The target is a minor tail protein, or possibly one domain of it. Its binding site combines loops with a helical stretch and a little strand, and displays acidic, basic and hydrophobic side chains. The binder is a nanobody of 118 residues. All structures and binding effects described here come from prediction, not from measurement.

Target sequence: MSTAMAPATVGSILTTVEDLDALPVGTIVLGDPEGTHSYEDNRQLALQKRSDGDSPAYWFPSWDTDIFNAIASDEAVERFHLGPFQVLWLPPAG

Starting nanobody: QVQLVESGGGLVQAGGSLRLSCAASGSIFRLIAMGWYRQAPGKQRDFLAVITEYGRTAYADSVKGRFTISRDNAKNTAYLQMNSLKVEDTAVYYCAAKESIYDRQNYWGQGTQVTVSS

Backbone model:
């Protein structure tokens, strides 16, 4: 769907691969912002979207920017179930 | 916990090929990522390649086109096929693996020496 929707802002809660893919490089999100995932480990990861120009953008946990730890948006949503995602920070408009 | 054992290192002439293996044990689940790094004397450990549980791969620019990572999930084993080897590829090669997306540290093997002679 062409989005007549307002762009994400700080505080927005996002749930889909398309939502994550639409965020600008540099965005920081928090997964499971309410801590509502089960009795398993706390799943509140802070992730930053990064790109090195020639590769797809990926999400990286806050402690490591090595490509070994990169997470694709579909992996974050559909494989690891890290959502929902709250936007914590957006890069300045260029 | 997870233990990684590398094999396949050795001495090879420039232009040659080697295939490294990394066998993982100690986990009843497939590892979400396996990969390779290398470290030459006096240098930092460098990322080379990663393959995820679902088959997504990525490579460092320095080895793209020459190295290929693969994995056999049934054997919990990753492979690094290294072609067109150069003297600057000489290093200790380390296998790395991650069991959980929430782990801050990788599991590491002990390393295997690869020496490329001119």
């Amino acid at each position: 769907m062409s989005t007549a929707m307002a762009p994400a802002t700080v505080g927005s809660i996002l749930t889909t691969v398309e939502d994550l893919d639409a965020l600008p490089v540099g965005t920081i999100v928090l997964g499971d912002p309410e801590g509502t995932h089960s009795y398993e480990d706390n799943r509140q990861l802070a992730l930053q979207k990064r790109s090195d120009g020639d590769s797809p953008a990926y999400w990286f946990p806050s402690w490591d920017t090595d490509i070994f730890n990169a997470i694709a948006s579909d992996e974050a949503v559909e494989r690891f179930h890290l959502g929902p995602f709250q936007v914590l920070w957006l890069p300045p408009a260029g | 916990q997870v233990q990684l054992v590398e094999s396949g290192g050795g001495l090879v002439q420039a232009g040659g090929s080697l295939r490294l293996s990394c066998a993982a044990s100690g986990s009843i689940f497939r590892l979400i990522a396996m990969g390779w790094y290398r470290q030459a004397p006096g240098k930092q450990r460098d990322f080379l390649a990663v393959i995820t549980e679902y088959g997504r791969t990525a490579y460092a620019d320095s080895v793209k086109g020459r190295f290929t990572i693969s994995r056999d999930n049934a054997k919990n084993t990753a492979y690094l096929q290294m072609n067109s080897l150069k003297v600057e590829d000489t290093a200790v090669y380390y296998c790395a693996a991650k069991e959980s997306i929430y782990d801050r540290q990788n599991y590491w093997g002990q390393g295997t020496q690869v020496t490329v002679s001119s």

Residues are numbered sequentially along each chain, without an antibody numbering scheme. At the outset, the binder's Ala33, Tyr37, Phe47, Val50, Ala96, Lys98 and Asn106 surround target Phe68. Its second binding loop, CDR2, meets target Glu75 and Arg79, while CDR3 reaches target Leu45, Trp63 and Phe80. Each step makes substitutions in the incumbent, the best binder so far.

If tyrosine 54 is changed to aspartate, tyrosine 102 to leucine and arginine 104 to leucine, the binder is predicted to bind worse. In CDR2, Asp54 adds a salt bridge to the tyrosine's packing on target Arg79, but sits near the like charge of target Glu75. In CDR3, Leu102 keeps target Leu45, gives up Arg43 and reaches Glu40, Asp41 and Trp63, while Leu104 stays against target Trp63. Charge repulsion, and a hydrocarbon side chain beside acids, may outweigh the gains.

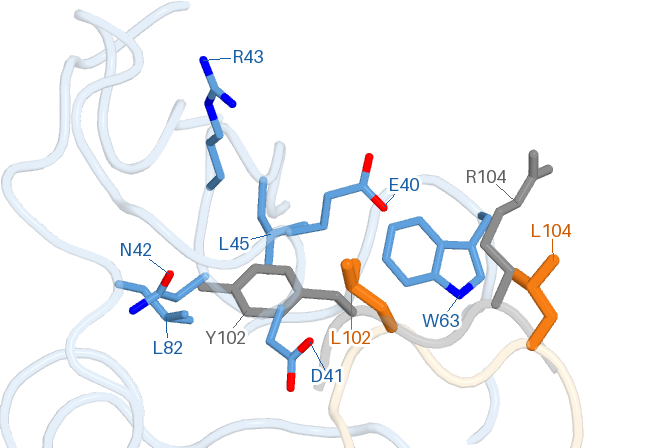
Leucines 102 and 104 near target Asp41, Leu45 and Trp63, with old side chains gray, new ones orange and target residues blue. Only one of the repeated predictions is pictured each time, with dashes for its possible hydrogen bonds; the text counts only contacts that most of the models share.

If the binder takes on glycine 35 to leucine, arginine 56 to proline and asparagine 106 to aspartate, its engagement will likely be severely impaired. No reliable pose emerges. Proline cannot reproduce Arg56's salt bridge to target Glu75 or its hydrogen bond to the target Ala70 backbone. The other substitutions put bulk and charge where the binder meets target Phe68.

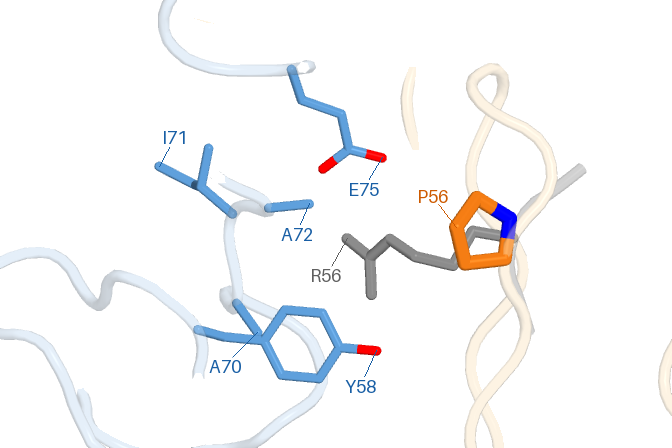
Arginine 56 to proline, overlaid on the incumbent's pose, near target Tyr58, Ala70 and Glu75.

For alanine 33 to methionine, isoleucine 101 to threonine and aspartate 103 to asparagine, the affinity forecast is a steep decline, with the pose unresolved. Ala33 in CDR1 lies on target Phe68, and Asp103 only grazes target Trp63. Ile101 contacts target Leu45, Ile71 and Phe80, a hydrophobic patch that may suit threonine's hydroxyl poorly.

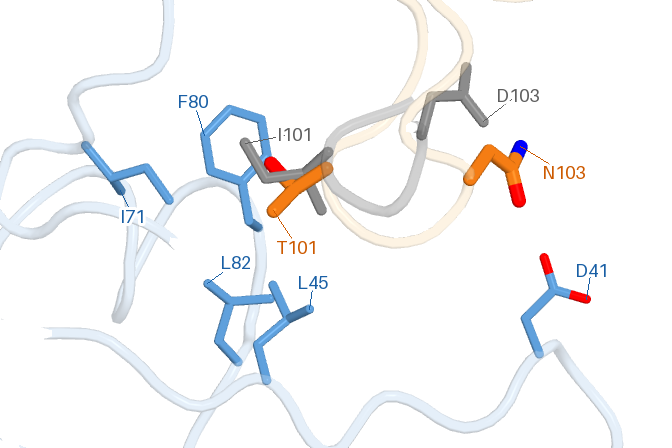
Threonine 101 and asparagine 103, overlaid on the incumbent's pose, near target Leu45, Ile71 and Phe80.

The model suggests that glycine 35 to asparagine with asparagine 106 to glycine leaves affinity far lower than before. The binder cannot be placed with confidence. Both positions border target Phe68, so adding a side chain at one and removing it at the other may distort the ring's pocket.

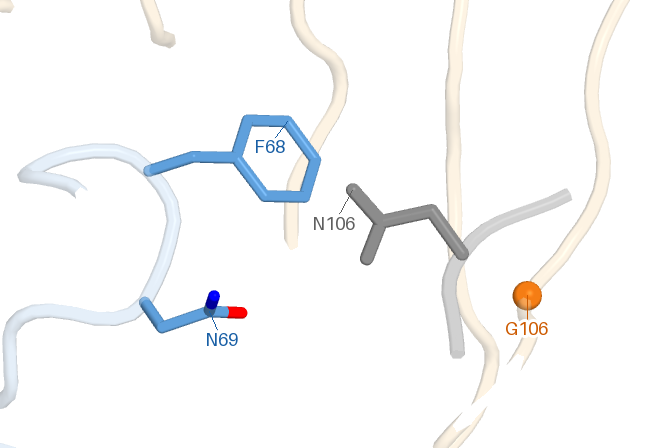
Asparagine 106 to glycine, overlaid on the incumbent's pose, beside target Phe68 and Asn69.

When alanine 58 to isoleucine and isoleucine 101 to valine are introduced, predicted binding improves. In CDR2, the alanine scarcely reaches target Ile67, whereas Ile58 packs against both that residue and target Tyr58. Val101 retains the target's Leu45, Ile71 and Phe80 despite being shorter. The added hydrophobic contact at 58 is a plausible cause, though untested alone. Both substitutions enter the incumbent.

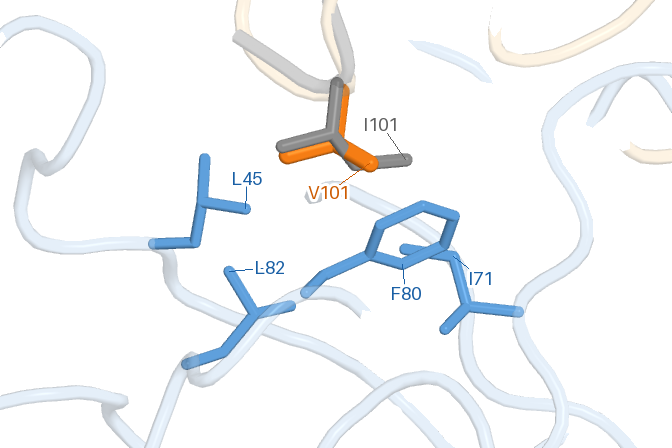
Isoleucine 101 to valine among target Leu45, Ile71 and Phe80.

If glycine 35 becomes arginine and threonine 52 becomes glycine, the binder is expected to bind far worse. No dependable pose is found. Glycine removes the hydroxyl of Thr52, a CDR2 residue that hydrogen-bonds to target Glu75, and a long, charged arginine probably fits badly beside target Phe68.

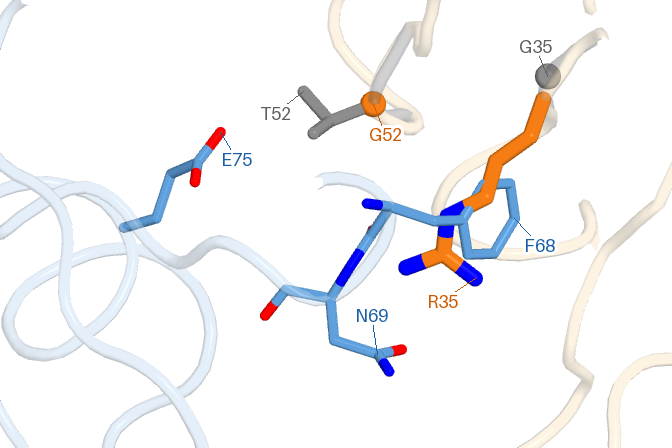
Arginine 35 and glycine 52, overlaid on the incumbent's pose, near target Phe68 and Glu75.

If the binder takes on tyrosine 54 to arginine, serine 100 to phenylalanine and tyrosine 102 to threonine, its engagement will likely be enhanced. Arg54 trades packing on target Arg79 for salt bridges to target Asp74 and Glu78. Phe100 rests against target Asp41, which serine only brushed. Thr102 loses target Arg43 but keeps Leu45, and hydrogen-bonds to Asp41 through both backbone and side chain. A positive charge and a small hydrogen-bond donor appear to complement these acids, although some packing on target Asp66, Phe68 and Glu75 is lost. All three substitutions are carried forward.

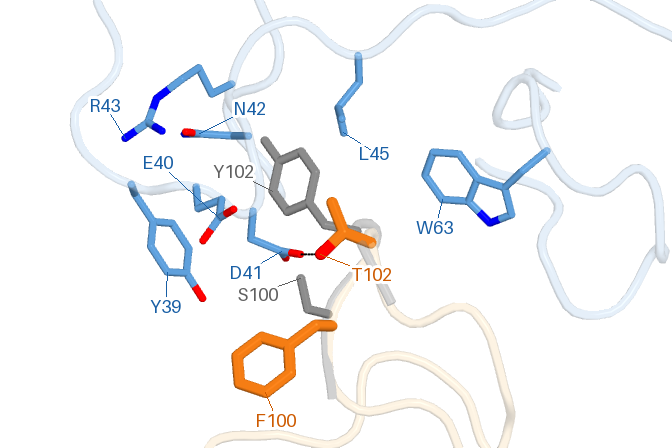
Threonine 102 and phenylalanine 100 near target Asp41, Arg43 and Leu45.

For glycine 35 to serine, valine 50 to alanine and asparagine 106 to aspartate, the affinity forecast is a sharp drop, without a credible pose. All three positions adjoin target Phe68. Shortening Val50 presumably removes support from the ring, while serine and aspartate make its surroundings more polar. Even a small side chain at 35 accompanies a large loss, though here too it does not come alone.

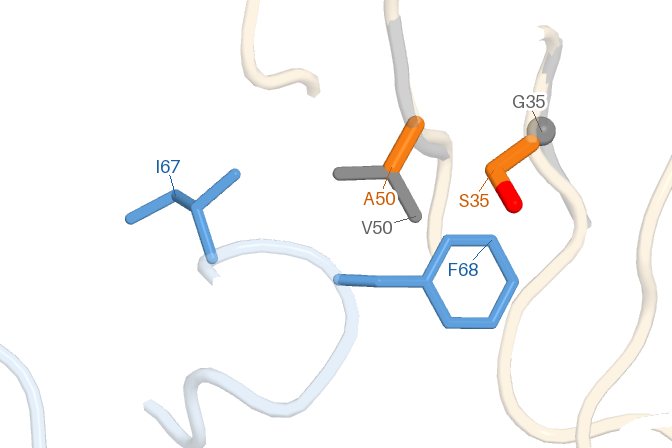
Alanine 50 and serine 35, overlaid on the incumbent's pose, beside target Ile67 and Phe68.

The model suggests that arginine 30 to aspartate, valine 101 to methionine and threonine 102 to asparagine leave affinity much lower. The pose becomes uncertain. In the incumbent, Arg30 in CDR1 lies on target Phe80 near the like charge of Arg79, so an acid might seem suitable. But Val101 and Thr102 both hydrogen-bond to target Asp41, and replacing their compact, branched side chains may unsettle that arrangement.

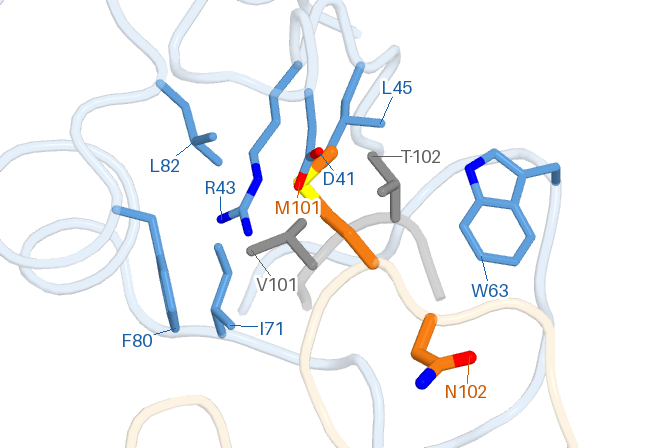
Methionine 101 and asparagine 102 with target Asp41, Leu45 and Phe80.

When phenylalanine 29 to glycine, alanine 33 to arginine and glutamate 53 to aspartate are introduced, computed binding improves. Arg33 keeps alanine's packing on target Phe68 and adds hydrogen bonds to the target backbone at Phe68 and Ala70, plus a salt bridge to target Glu75. Its long stem and charged tip seem well matched to a ring with an acid nearby. Asp53 preserves the bridge to target Arg79, though close to Glu75, and Gly29 gives up only a marginal touch on target Tyr39. Elsewhere, the binder's Thr52 releases target Glu75, its Arg56 pairs with target Asp74, and its Arg54 packs on target Arg79. This variant becomes the incumbent.

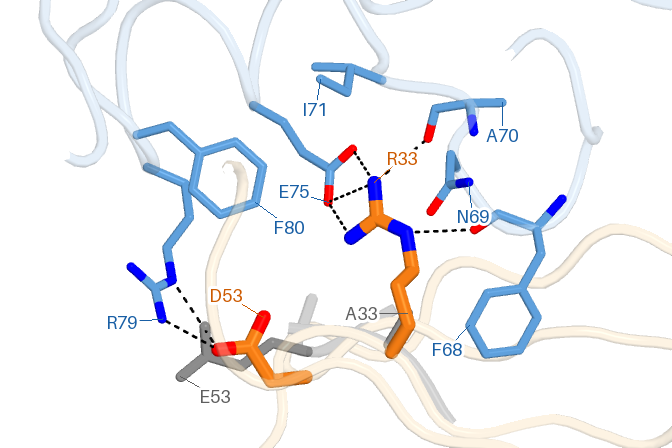
Arginine 33 and aspartate 53 near target Phe68, Ala70, Glu75 and Arg79.

If aspartate 53 and arginine 56 both become asparagine, and aspartate 103 becomes threonine, the binder is predicted to bind far worse. No convincing pose remains. Neutral amides cannot sustain the salt bridges from Asp53 to target Arg79 and from Arg56 to target Asp74, which suggests that CDR2 relies on charge pairing. Asp103 has only a glancing contact with target Trp63 to lose.

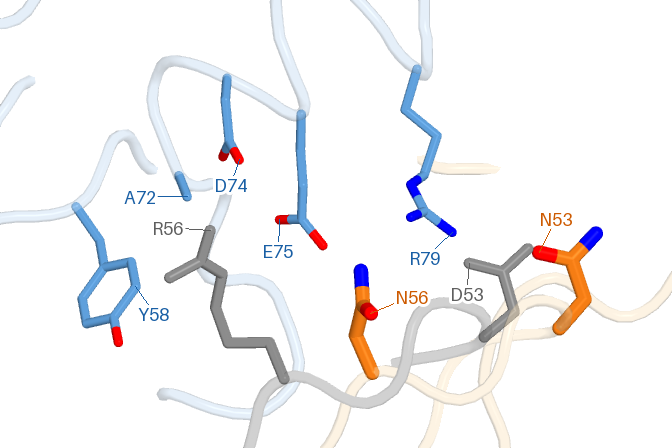
Asparagines 53 and 56 with target Asp74, Glu75 and Arg79.

If the binder takes on isoleucine 32 to tyrosine and aspartate 103 to glutamate, its engagement will likely be greatly impaired. Tyr32 in CDR1 still packs on target Phe80, and Glu103 still skims target Trp63. The binder's Lys98 and Val101 lose hydrogen bonds to target Asn69 and Asp41, respectively, while gaining some packing. The larger ring may displace CDR3, but the contacts do not fully explain so large a loss.

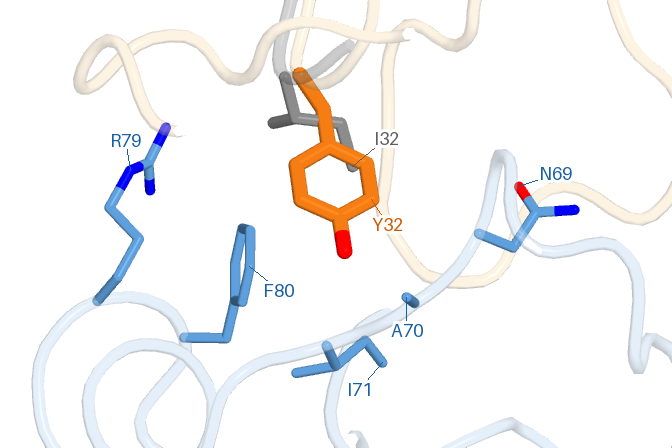
Isoleucine 32 to tyrosine near target Ile71, Arg79 and Phe80.

For arginine 56 to phenylalanine, lysine 98 to tyrosine and valine 101 to histidine, the affinity forecast is a large decline, with no trustworthy pose. Rings replace the side chains that form a salt bridge to target Asp74, hydrogen-bond to target Asn69 and fit against target Asp41 and Phe80, respectively. Lost charge and crowding could both contribute.

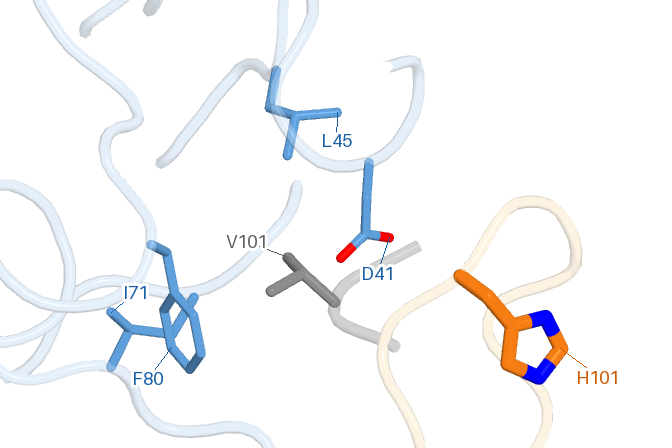
Valine 101 to histidine, overlaid on the incumbent's pose, near target Asp41, Leu45 and Phe80.

The model suggests that isoleucine 32 to aspartate, phenylalanine 100 to leucine and aspartate 103 to tyrosine leave affinity lower than before. Tyr103 goes from aspartate's faint contact to packing on target Leu45, Pro61, Trp63, Ile71 and Phe80. Leu100 moves from target Asp41 to Arg79 and Phe80, and both new CDR3 residues hydrogen-bond to target Asn42. However, the binder's Val101 lets go of target Asp41, and Asp32 sets a charge against target Phe80. These costs may exceed the value of the broader contact.

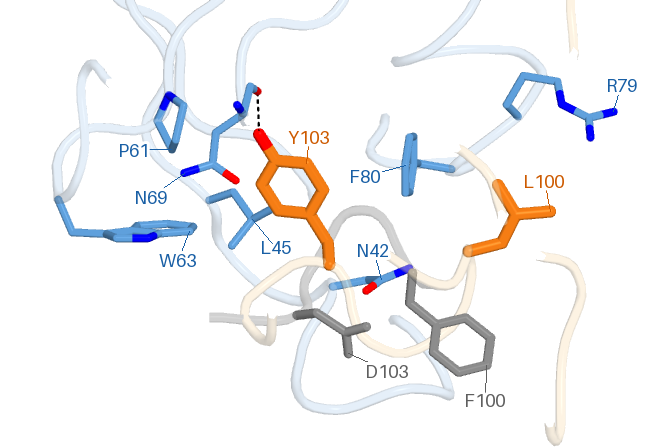
Tyrosine 103 and leucine 100, with the incumbent overlaid on the new pose, near target Asn42, Trp63 and Phe80.

When arginine 33 to isoleucine and phenylalanine 100 to leucine are introduced, predicted binding declines. Ile33 still packs on target Phe68 but cannot make arginine's hydrogen bonds to the target backbone or its bridge to Glu75. The binder's Thr52 regains target Glu75, while its Arg56 leaves target Asp74 for Tyr58 and Ala70. Since Leu100 stays on target Asp41, the loss of Arg33's polar contacts is the likelier cause.

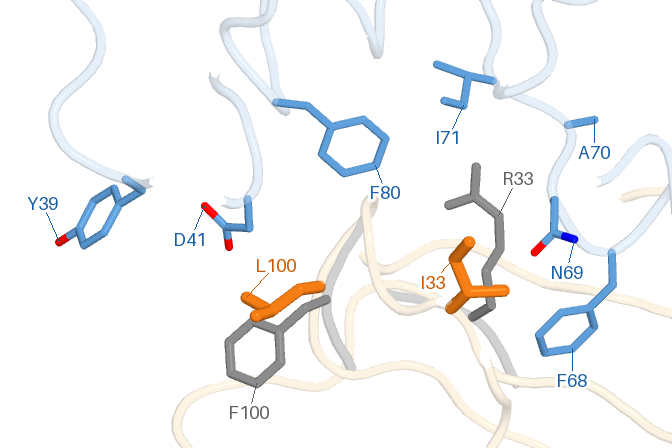
Isoleucine 33 and leucine 100 near target Asp41, Phe68 and Ala70.

If isoleucine 32 becomes aspartate, isoleucine 58 leucine and valine 101 alanine, the binder is expected to bind worse. Leu58 preserves the packing on target Tyr58 and Ile67. Asp32 remains on target Phe80, but brings its charge near target Glu75. Ala101 keeps target Phe80 and touches Ile71, yet loses Asp41, as does the binder's Phe100. Repulsion and a looser hold on that loop probably account for the decline.

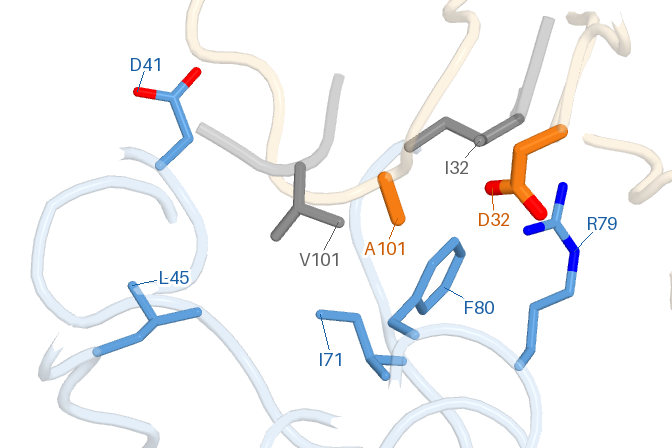
Alanine 101 and aspartate 32 near target Asp41, Ile71 and Phe80.

The best design is therefore the incumbent formed at the tenth step. It carries Gly29, Arg33, Asp53, Arg54, Ile58, Phe100, Val101 and Thr102, has a confidently modelled interface, and is predicted to bind far better than the starting nanobody.

Final nanobody: QVQLVESGGGLVQAGGSLRLSCAASGSIGRLIRMGWYRQAPGKQRDFLAVITDRGRTIYADSVKGRFTISRDNAKNTAYLQMNSLKVEDTAVYYCAAKEFVTDRQNYWGQGTQVTVSS

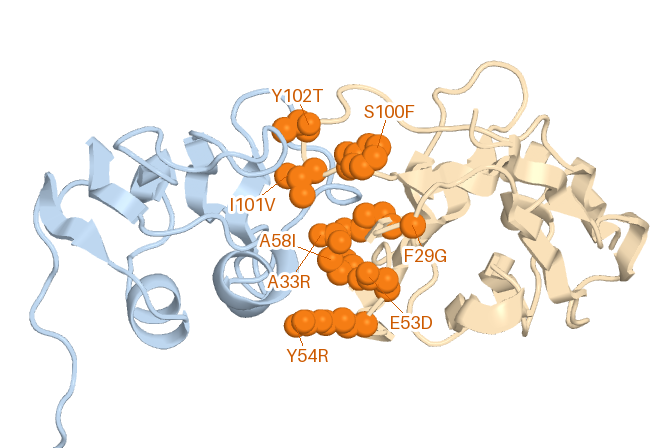
The whole final complex, with the target pale blue, the binder pale orange and side chains that differ from the start as orange spheres.

The predictions favor a binder that encloses target Phe68 with Tyr37, Phe47, Val50, Ala96 and Asn106, and leaves Gly35 without a side chain. Around that core they favor complementary polar groups: Arg33 for the target's backbone and Glu75, Arg56 for target Asp74, an acid at 53 for target Arg79, and Lys98 for target Asn69. Arginine is also retained at 54, although its modelled partners shift. Branched hydrophobic side chains suit position 58, against target Tyr58 and Ile67, and positions 32 and 101, against target Phe80. Phe100, Val101 and the small, polar Thr102 together hold target Asp41.

The predictions disfavor filling position 35, stripping charge from CDR2, placing an acid or a large ring at 32, and trading the hold on target Asp41 for packing elsewhere. Because substitutions always come in groups, these preferences are inferences from combinations, and no single residue's contribution is established.